Interviewer: What is the target, and what does the binder start as?

Designer: The target is an HPt domain-containing protein from Cytophagales, possibly one domain of a longer chain. HPt domains typically relay phosphoryl groups in bacterial signalling. The binder is a nanobody, and both chains are numbered sequentially as shown.

Target sequence: MPENNHKNKSLIESLAELSKDDPAFRKEMDVLFIETLQEFMASFQQGMQQANLDTLSFAIHKIKFAVQIYGIQSLYNEAEKGRQLIQSKRQTPQIVQQMIANVGQLCQQQINQLKQQLGKA

Starting nanobody: QVQLQESGGGLVQPGGSLRLSCIASGRIRGIVLLGWFRQVPGKERTFVSGIGTRRRRAYYVNSVKGRFTISRDRAKNTVYLQMNSLKPEDTAVYYCAAIGLFSPGSYWGQGTQVTVSS

In silico complex, binder last:
Amino acid sequence: MPENNHKNKSLIESLAELSKDDPAFRKEMDVLFIETLQEFMASFQQGMQQANLDTLSFAIHKIKFAVQIYGIQSLYNEAEKGRQLIQSKRQTPQIVQQMIANVGQLCQQQINQLKQQLGKA
Amino acid sequence: QVQLQESGGGLVQPGGSLRLSCIASGRIRGIVLLGWFRQVPGKERTFVSGIGTRRRRAYYVNSVKGRFTISRDRAKNTVYLQMNSLKPEDTAVYYCAAIGLFSPGSYWGQGTQVTVSS
């Protein structure tokens, strides 16, 4: 029996239940996630600009759980494409800037949605 | 990373009280909740109580509201769960947990047994 899968599923379900039962907890998670996205945007930009695979891999790994909780697989996928571009060493300045913009836009769209929800409460 | 060390479990009669302690050490960054989960053998770990790291707000599952009180001593890096009016259904292994949004997402203590029995 995959006990680790059972624990992760139970944890995610417990967080979802707490968020449903207590809007104040949901707000605290959302505030932290906004900060997480802002930090990720900066780290991703830095890693892409410097062609630094360690920075990119660390940044992408760091947000993996949050992406799973919030269901934004497109952000993870786009960031991974950027890392793979740098790994291939086929990047140009134009492609690097486009990927920074793509990831930044996905992050900012999520941030804007979360801030709107926080403002309605 | 966060390291957690629990204490305070034991055997009590229905209506009795216990106080659980958890010493948290290491980097707290990215952690949204410090608190307690419990597990009955053969079942999943479930949330009991937690304290938010930003606003220090206390959260409780409905079944323990009014009976359990969570608190934090930041100077000692310790989280407490005061458990009053204990019922047989509170019998479980209690785990201290630090829950966050950065991978791996959670950190856990080794667990402490609480048994409520006449």
């Amino acid at each position: 029996m995959p006990e680790n899968n059972h624990k992760n599923k139970s944890l995610i379900e417990s967080l979802a239940e707490l968020s449903k039962d207590d809007p104040a907890f949901r707000k605290e998670m959302d505030v932290l996630f906004i900060e997480t996205l802002q930090e990720f945007m900066a780290s991703f930009q830095q890693g892409m600009q410097q062609a630094n695979l360690d920075t990119l891999s660390f940044a992408i790994h760091k947000i993996k759980f949050a992406v799973q909780i919030y269901g934004i697989q497109s952000l993870y996928n786009e960031a991974e494409k950027g890392r793979q571009l740098i790994q291939s060493k086929r990047q140009t300045p134009q492609i690097v800037q486009q990927m920074i913009a793509n990831v930044g836009q996905l992050c900012q769209q999520q941030i804007n949605q979360l801030k709107q929800q926080l403002g309605k409460a | 990373q966060v390291q957690l060390q629990e204490s305070g479990g034991g055997l009590v009669q229905p209506g009795g009280s216990l106080r659980l302690s958890c010493i948290a050490s290491g980097r707290i960054r990215g952690i949204v909740l410090l608190g307690w989960f419990r597990q009955v053998p053969g079942k999943e770990r479930t949330f009991v109580s937690g304290i938010g790291t930003r606003r220090r707000r206390a959260y409780y599952v409905n079944s323990v509201k009014g009976r359990f009180t969570i608190s934090r001593d930041r100077a000692k890096n310790t989280v407490y769960l005061q458990m009053n009016s204990l019922k047989p259904e509170d019998t479980a292994v209690y785990y201290c947990a630090a829950i966050g949004l950065f991978s791996p997402g959670s950190y856990w203590g080794q667990g402490t047994q609480v048994t409520v029995s006449s």

Interviewer: How does the starting design sit?

Designer: It lies mostly across target helices. V32 and L33 in CDR1 meet a greasy patch around the target's F25, M29 and L32. In CDR2, R54 forms a salt bridge with the target's E35, while Y59 rests on L18, D22 and F25 and hydrogen-bonds to E28. In CDR3, I99 covers L11 and L15, L101 reaches L32 and F33, and S103 hydrogen-bonds around H61, K62 and F65. The poses and the outcomes we discuss are all calculated; no assay stands behind them, and whether any design really binds is unknown.

Interviewer: Take the first trial, G52D with R54W, both in CDR2. Could this pair weaken the interaction with the target?

Designer: Yes, and the predicted loss is large, so the starting design remains the current lead. G52 only grazes the target's E28, and R54 holds the salt bridge with E35. With both mutations, the model finds no placement it can trust. A likely reason is charge: D52 brings a negative group towards E28, and W54 gives up the positive one facing E35.

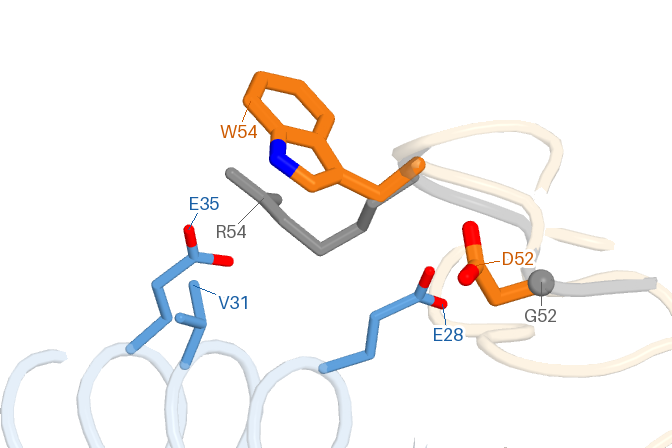
G52D and R54W laid onto the starting design's pose, near target residues E28, V31 and E35, with old side chains gray, new ones orange and target residues blue. The close-ups each come from a single predicted structure, whose polar contacts are dashed; the text counts only contacts that most of the models share.

Interviewer: Next, V32L in CDR1 and G100T in CDR3. Is binding better after them, or not?

Designer: Better, by prediction, so both mutations carry forward in the current lead. L32 keeps all of V32's neighbours on the target: F25, E28, M29 and L32. T100, like G100, has only slight contact with F65. The contact list hardly changes, so it doesn't explain much; leucine's longer hydrophobic side chain may fill the greasy patch more fully.

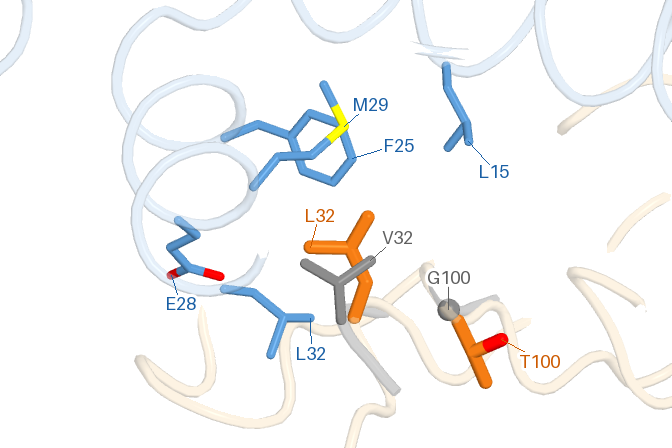
V32L and G100T, with target residues L15, F25, E28, M29 and L32.

Interviewer: Briefly: L101F with G105W, both in CDR3, and binding?

Designer: Predicted to be badly impaired; the current lead stays. L101 nestles against the target's M29, L32 and F33, and its backbone pairs with that of A66. G105 sits lightly by L11 and F65. The double variant has no dependable pose. Both new side chains are much bulkier, so crowding is a plausible cause, though the two aren't separated.

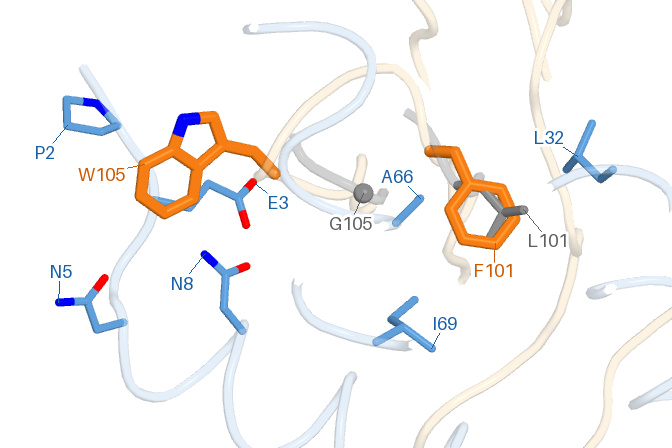
L101F and G105W, with target residues P2, E3, N5, N8, L32, A66 and I69.

Interviewer: Could Y59H in CDR2, together with P104F in CDR3, weaken the interaction?

Designer: Yes, it is predicted to be weaker, and the current lead is kept. H59 still covers the target's L18, D22 and F25 and even adds a hydrogen bond to D22. F104 gains contact with F58, H61 and K62, where P104 had only brushed N8. The one listed loss is R57's contact with A24. These contacts don't explain the decline.

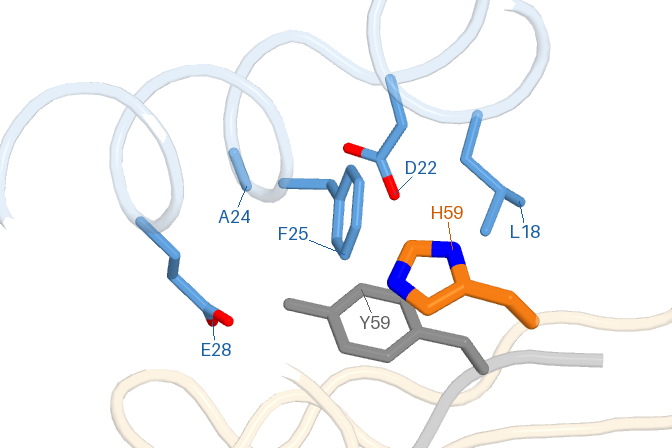
Y59H, with target residues L18, D22, A24, F25 and E28.

Interviewer: Is binding better after R29I in CDR1 and S103R in CDR3, or not?

Designer: Not better: much worse, by prediction, and the current lead stands. Residue 29 has no steady target contact before or after. S103 loses more: its side-chain hydrogen bonds to the backbone of the target's H61 and F65, and its backbone pairing with K62. R103 keeps only contact with H61. A positive side chain beside K62 is probably unwelcome.

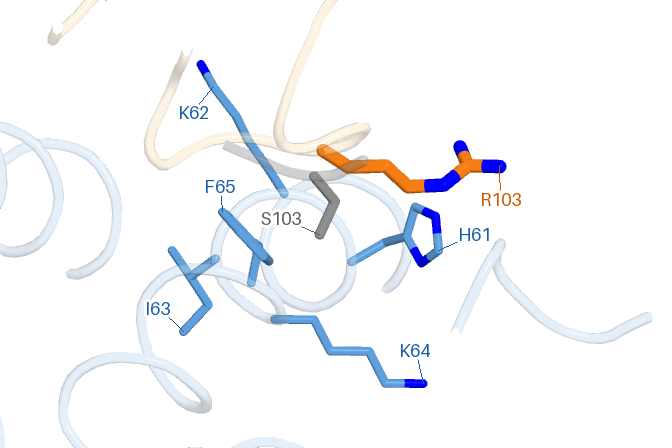
S103R, with target residues H61, K62, I63, K64 and F65.

Interviewer: Briefly: Y59G in CDR2 with S106I in CDR3, and binding?

Designer: A large predicted impairment, so nothing carries forward. Y59 spreads over the target's L18, D22 and F25; S106 just reaches L11. The variant gives no reliable pose. Glycine has no side chain to cover that surface, which probably matters, but S106I may contribute too.

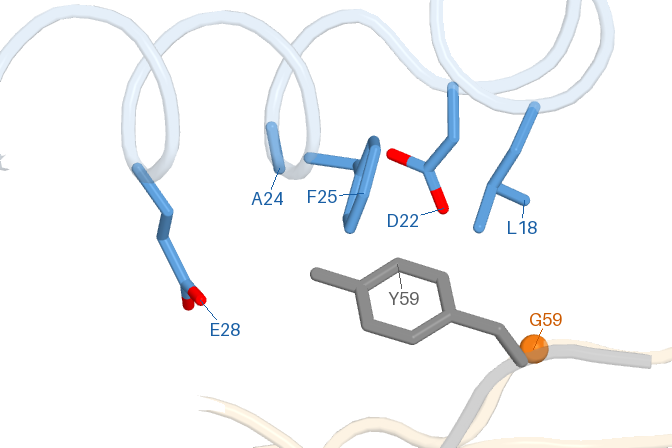
Y59G laid onto the earlier design's pose, with target residues L18, D22, A24, F25 and E28.

Interviewer: Could L32I in CDR1 and R57K in CDR2 weaken the interaction?

Designer: Yes, it is likely weaker in the predictions, and the current lead remains. I32 holds on to the target's M29 and L32 but loses F25 and E28. K57 keeps R57's salt bridge with D22 but not its contact with A24. Framework contacts from F37 to L11 and from E44 to S10 also disappear. Isoleucine branches closer to the backbone than leucine, which may limit its reach.

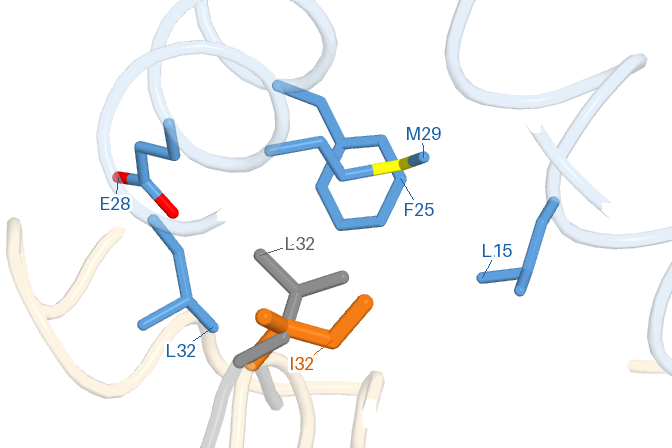
L32I, with target residues L15, F25, E28, M29 and L32.

Interviewer: Now three together: R29Y in CDR1, with I99Y and P104H in CDR3. Is binding better, or not?

Designer: Not better; the prediction is much worse, and the current lead is unchanged. I99 is the residue with most to lose, since it sits against the target's L11 and L15. R29 has no steady contact, and P104 only skims N8. No trustworthy pose emerges for the triple variant. Tyrosine is larger and more polar than isoleucine, so it may suit those leucines poorly.

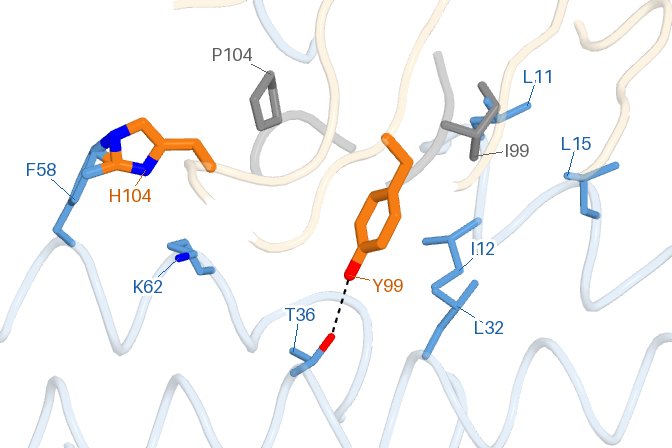
I99Y and P104H, with target residues L11, I12, L15, L32, T36, F58 and K62.

Interviewer: Briefly: T100N, S103K and G105S, all in CDR3, and binding?

Designer: Strongly impaired, according to the predictions; the current lead holds. S103 again stands to lose its hydrogen bonds around the target's H61, K62 and F65, while T100 and G105 make only light contact. The model can't place this variant with confidence. As with S103R, a positive charge near K62 is a reasonable suspect, but three mutations arrive together.

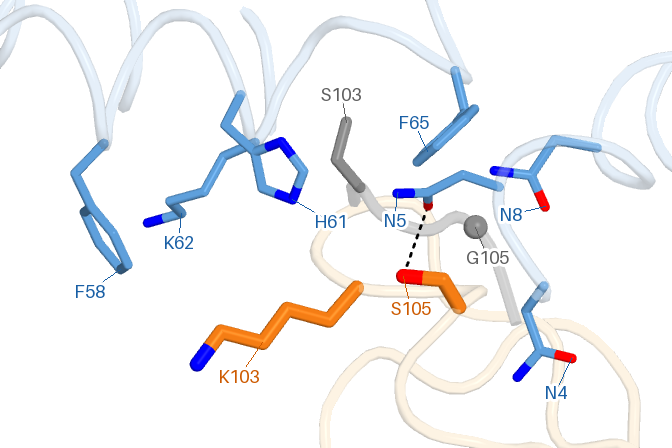
S103K and G105S, with target residues N4, N5, N8, F58, H61, K62 and F65.

Interviewer: Could R55S in CDR2 and F102I in CDR3 weaken the interaction?

Designer: Unlikely; they should strengthen it, and by a large predicted margin. Both join the current lead. R55 had a salt bridge with the target's E28; S55 replaces it with hydrogen bonds from both its backbone and its side chain. I102 keeps F102's contact with K62 but gives up T36. The contacts don't explain so large a gain, and the pair can't be split.

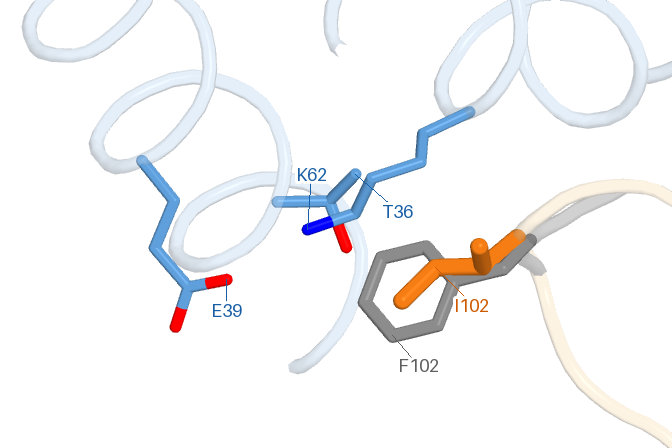
F102I, with target residues T36, E39 and K62.

Interviewer: Is binding better after G30R in CDR1, S55F in CDR2 and L101E in CDR3, or not?

Designer: Not better: worse, by prediction, so the current lead stays. R30 gains a salt bridge with the target's E39. F55 leans on K27 and E28 and keeps the backbone hydrogen bond to E28, but loses the side-chain one. E101 gains a hydrogen bond to T36, yet loses M29 and the backbone pairing with A66. Putting a charge where leucine met hydrophobic residues probably costs more than R30 returns.

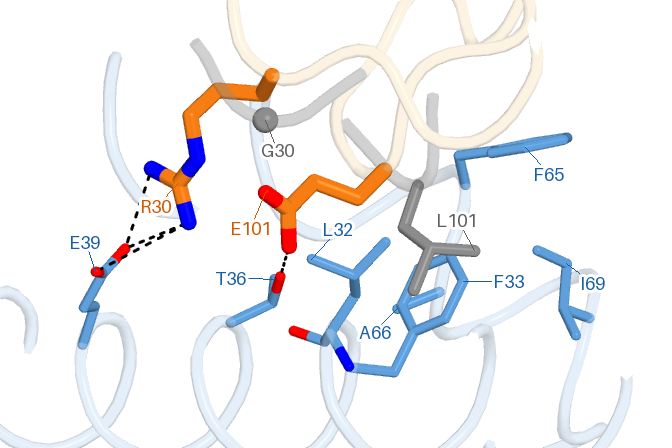
L101E and G30R, with target residues L32, F33, T36, E39, F65, A66 and I69.

Interviewer: Briefly: G30P in CDR1 with S103F in CDR3, and binding?

Designer: No real effect is predicted, and the current lead is kept. P30, like G30, lightly meets the target's L32. F103 loses the side-chain hydrogen bonds to the backbone of H61 and F65, but keeps the backbone pairing with K62 and adds contact with K64. The phenyl ring's extra packing may offset the lost polar contacts.

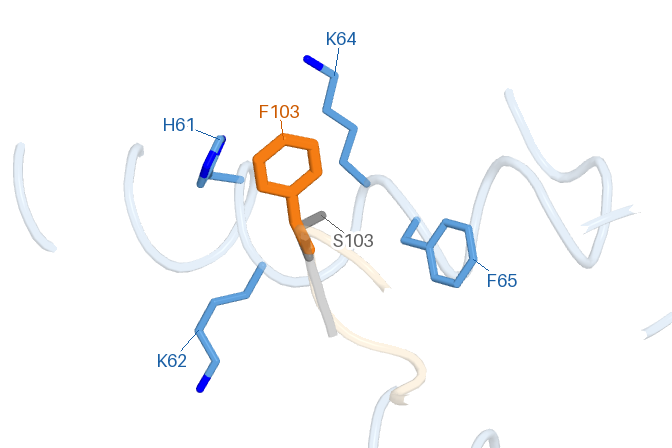
S103F, with target residues H61, K62, K64 and F65.

Interviewer: Could Y59F in CDR2, with L101F and G105S in CDR3, weaken the interaction?

Designer: Yes, and severely in the predictions; the current lead remains. Contact actually grows: F59 adds the target's A24, F101 adds A66, I69 and Y70, and S105 meets F65. What goes is polar: Y59's hydrogen bond to E28, residue 101's backbone pairing with A66, and S103's bond to the backbone of F65. Extra greasy contact apparently doesn't make up for those losses.

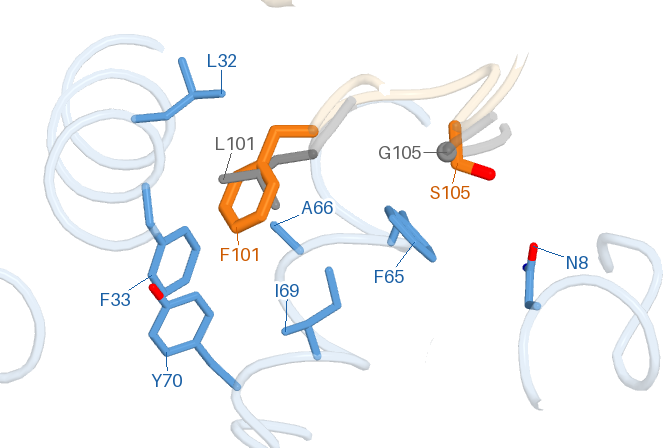
L101F and G105S, with target residues N8, L32, F33, F65, A66, I69 and Y70.

Interviewer: Is binding better after T53G in CDR2 and S103P in CDR3, or not?

Designer: Not better; it's predicted to be much worse, and the current lead stands. G53 gains a backbone hydrogen bond to the target's E28. P103, however, keeps only faint contact with K62, losing every hydrogen bond S103 made as well as its packing on H61. Nearby, I99 lets go of L15 and L101 of M29. Proline's side chain can't hydrogen-bond and its ring stiffens the backbone, so it is a likely contributor.

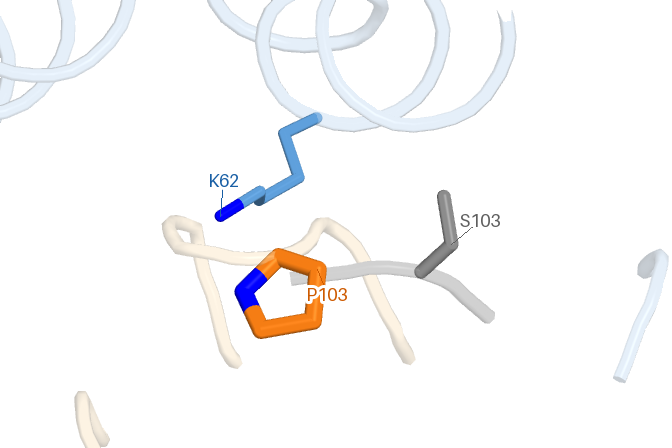
S103P, with the old binder laid onto the new pose, beside target residue K62.

Interviewer: Briefly: R54G in CDR2 with S106N in CDR3, and binding?

Designer: Impaired, by prediction, so the current lead doesn't change. G54 makes a backbone hydrogen bond to the target's E28 but has no side chain to keep R54's salt bridge with E35. N106 settles more firmly against L11 than S106 did. The lost charge pairing is the likelier cost, though the mutations were not tested apart.

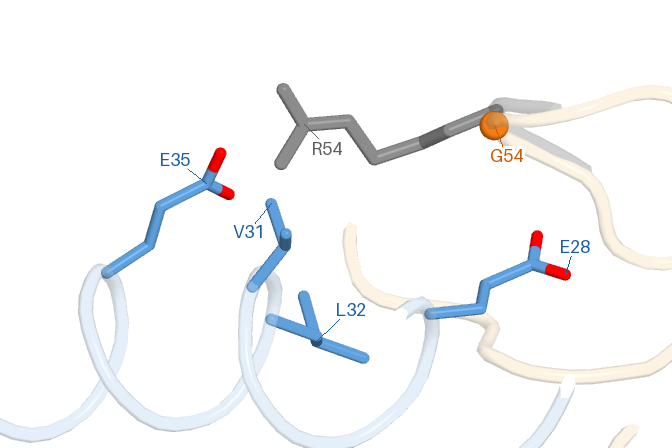
R54G, with target residues E28, V31, L32 and E35.

Interviewer: Could G52D, R57S and Y59K, all in CDR2, weaken the interaction?

Designer: Yes, a large predicted loss, and the current lead stays. D52 sits near the target's E28, like charge against like. S57 loses R57's contact with A24. K59 gains a salt bridge with D22 but loses the hydrogen bond to E28. Elsewhere L32 loses E28, L33 loses F25, and S55 loses its backbone bond to E28. Repulsion between D52 and E28 may help loosen this region.

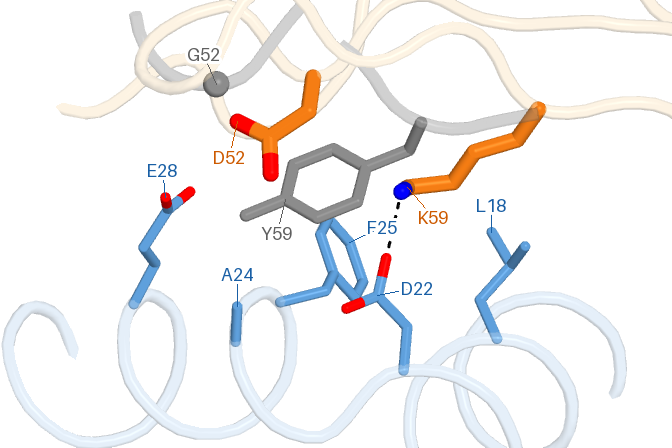
Y59K and G52D, with target residues L18, D22, A24, F25 and E28.

Interviewer: Is binding better after R29S in CDR1 and I102L in CDR3, or not?

Designer: Not better; essentially unchanged in the predictions, so the current lead is retained. Neither R29 nor S29 has steady contact with the target, and L102 rests on K62 just as I102 did. Isoleucine and leucine are alike in size and greasiness, which fits the flat result.

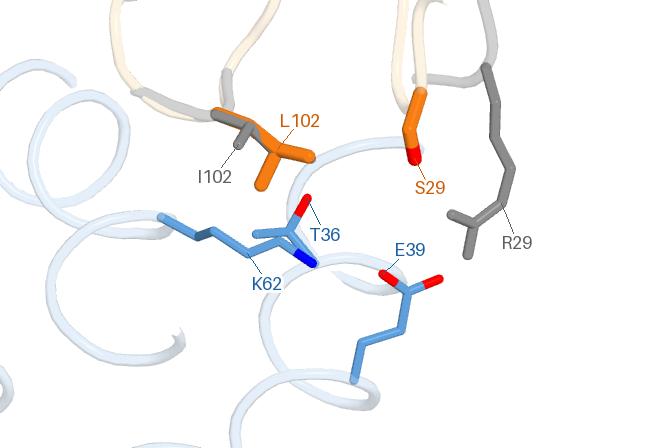
I102L and R29S, with target residues T36, E39 and K62.

Interviewer: Briefly: S103F, P104S and S106G, all in CDR3, and binding?

Designer: Improved, by prediction, and all three enter the current lead. F103 lies against the target's F58, H61 and K62 and keeps the backbone pairing with K62, though S103's side-chain hydrogen bonds are gone. S104 lightly touches P2, N8, L11 and F65; G106 still grazes L11. F47 gains a backbone hydrogen bond to S14, and S55 packs against E28. The added aromatic contact with F58 may help, but S103F alongside G30P made no difference, so the credit stays shared.

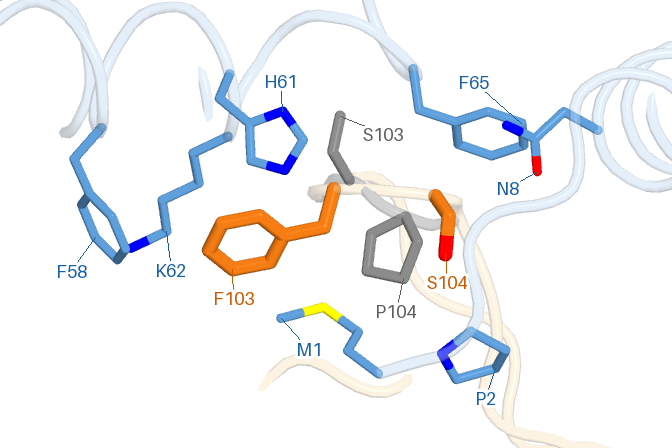
S103F and P104S, with target residues M1, P2, N8, F58, H61, K62 and F65.

Interviewer: Where does that leave the design?

Designer: This last lead is the best overall, with a large predicted gain over the start. It carries V32L, R55S, G100T, F102I, S103F, P104S and S106G.

Final nanobody: QVQLQESGGGLVQPGGSLRLSCIASGRIRGILLLGWFRQVPGKERTFVSGIGTRSRRAYYVNSVKGRFTISRDRAKNTVYLQMNSLKPEDTAVYYCAAITLIFSGGYWGQGTQVTVSS

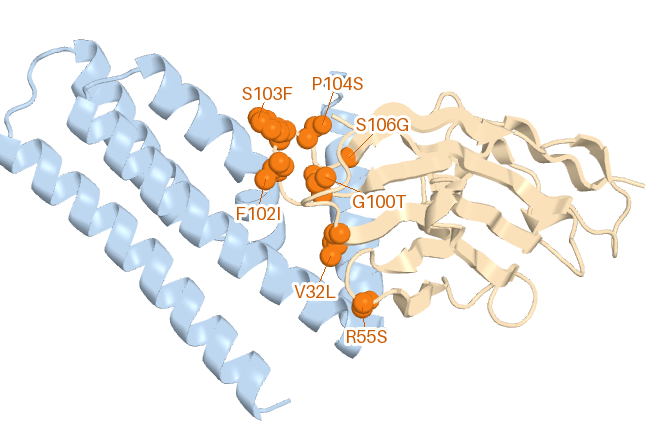
The whole final complex, target pale blue and binder pale orange, with side chains that differ from the start as orange spheres.

Interviewer: What does this target want from a binder?

Designer: The predictions favor a hydrophobic core with well-placed polar contacts around it. At 32, leucine suits the patch formed by the target's F25, M29 and L32; isoleucine came out worse, though alongside R57K. At 99, isoleucine covers L11 and L15, and the one variant with tyrosine there fared badly. At 101, leucine looks best: both variants with phenylalanine and the one with glutamate lost ground, always in company.

In CDR2, keep Y59, which combines broad packing with a hydrogen bond to E28. Histidine, glycine, phenylalanine and lysine all appeared in weaker variants. Keep R54 for E35, and small, polar S55 beside E28. Avoid aspartate at 52, close to E28; both variants carrying it did poorly.

Near K62, a modest hydrophobic residue at 102 works, isoleucine or leucine. At 103, serine and phenylalanine are both tolerated, and both keep the backbone pairing with K62; arginine, lysine and proline came with large losses. Leave G105 alone, since tryptophan and serine there appeared only in much weaker variants. Most of these mutations were tried in groups, so treat each as a strong hint rather than an isolated effect.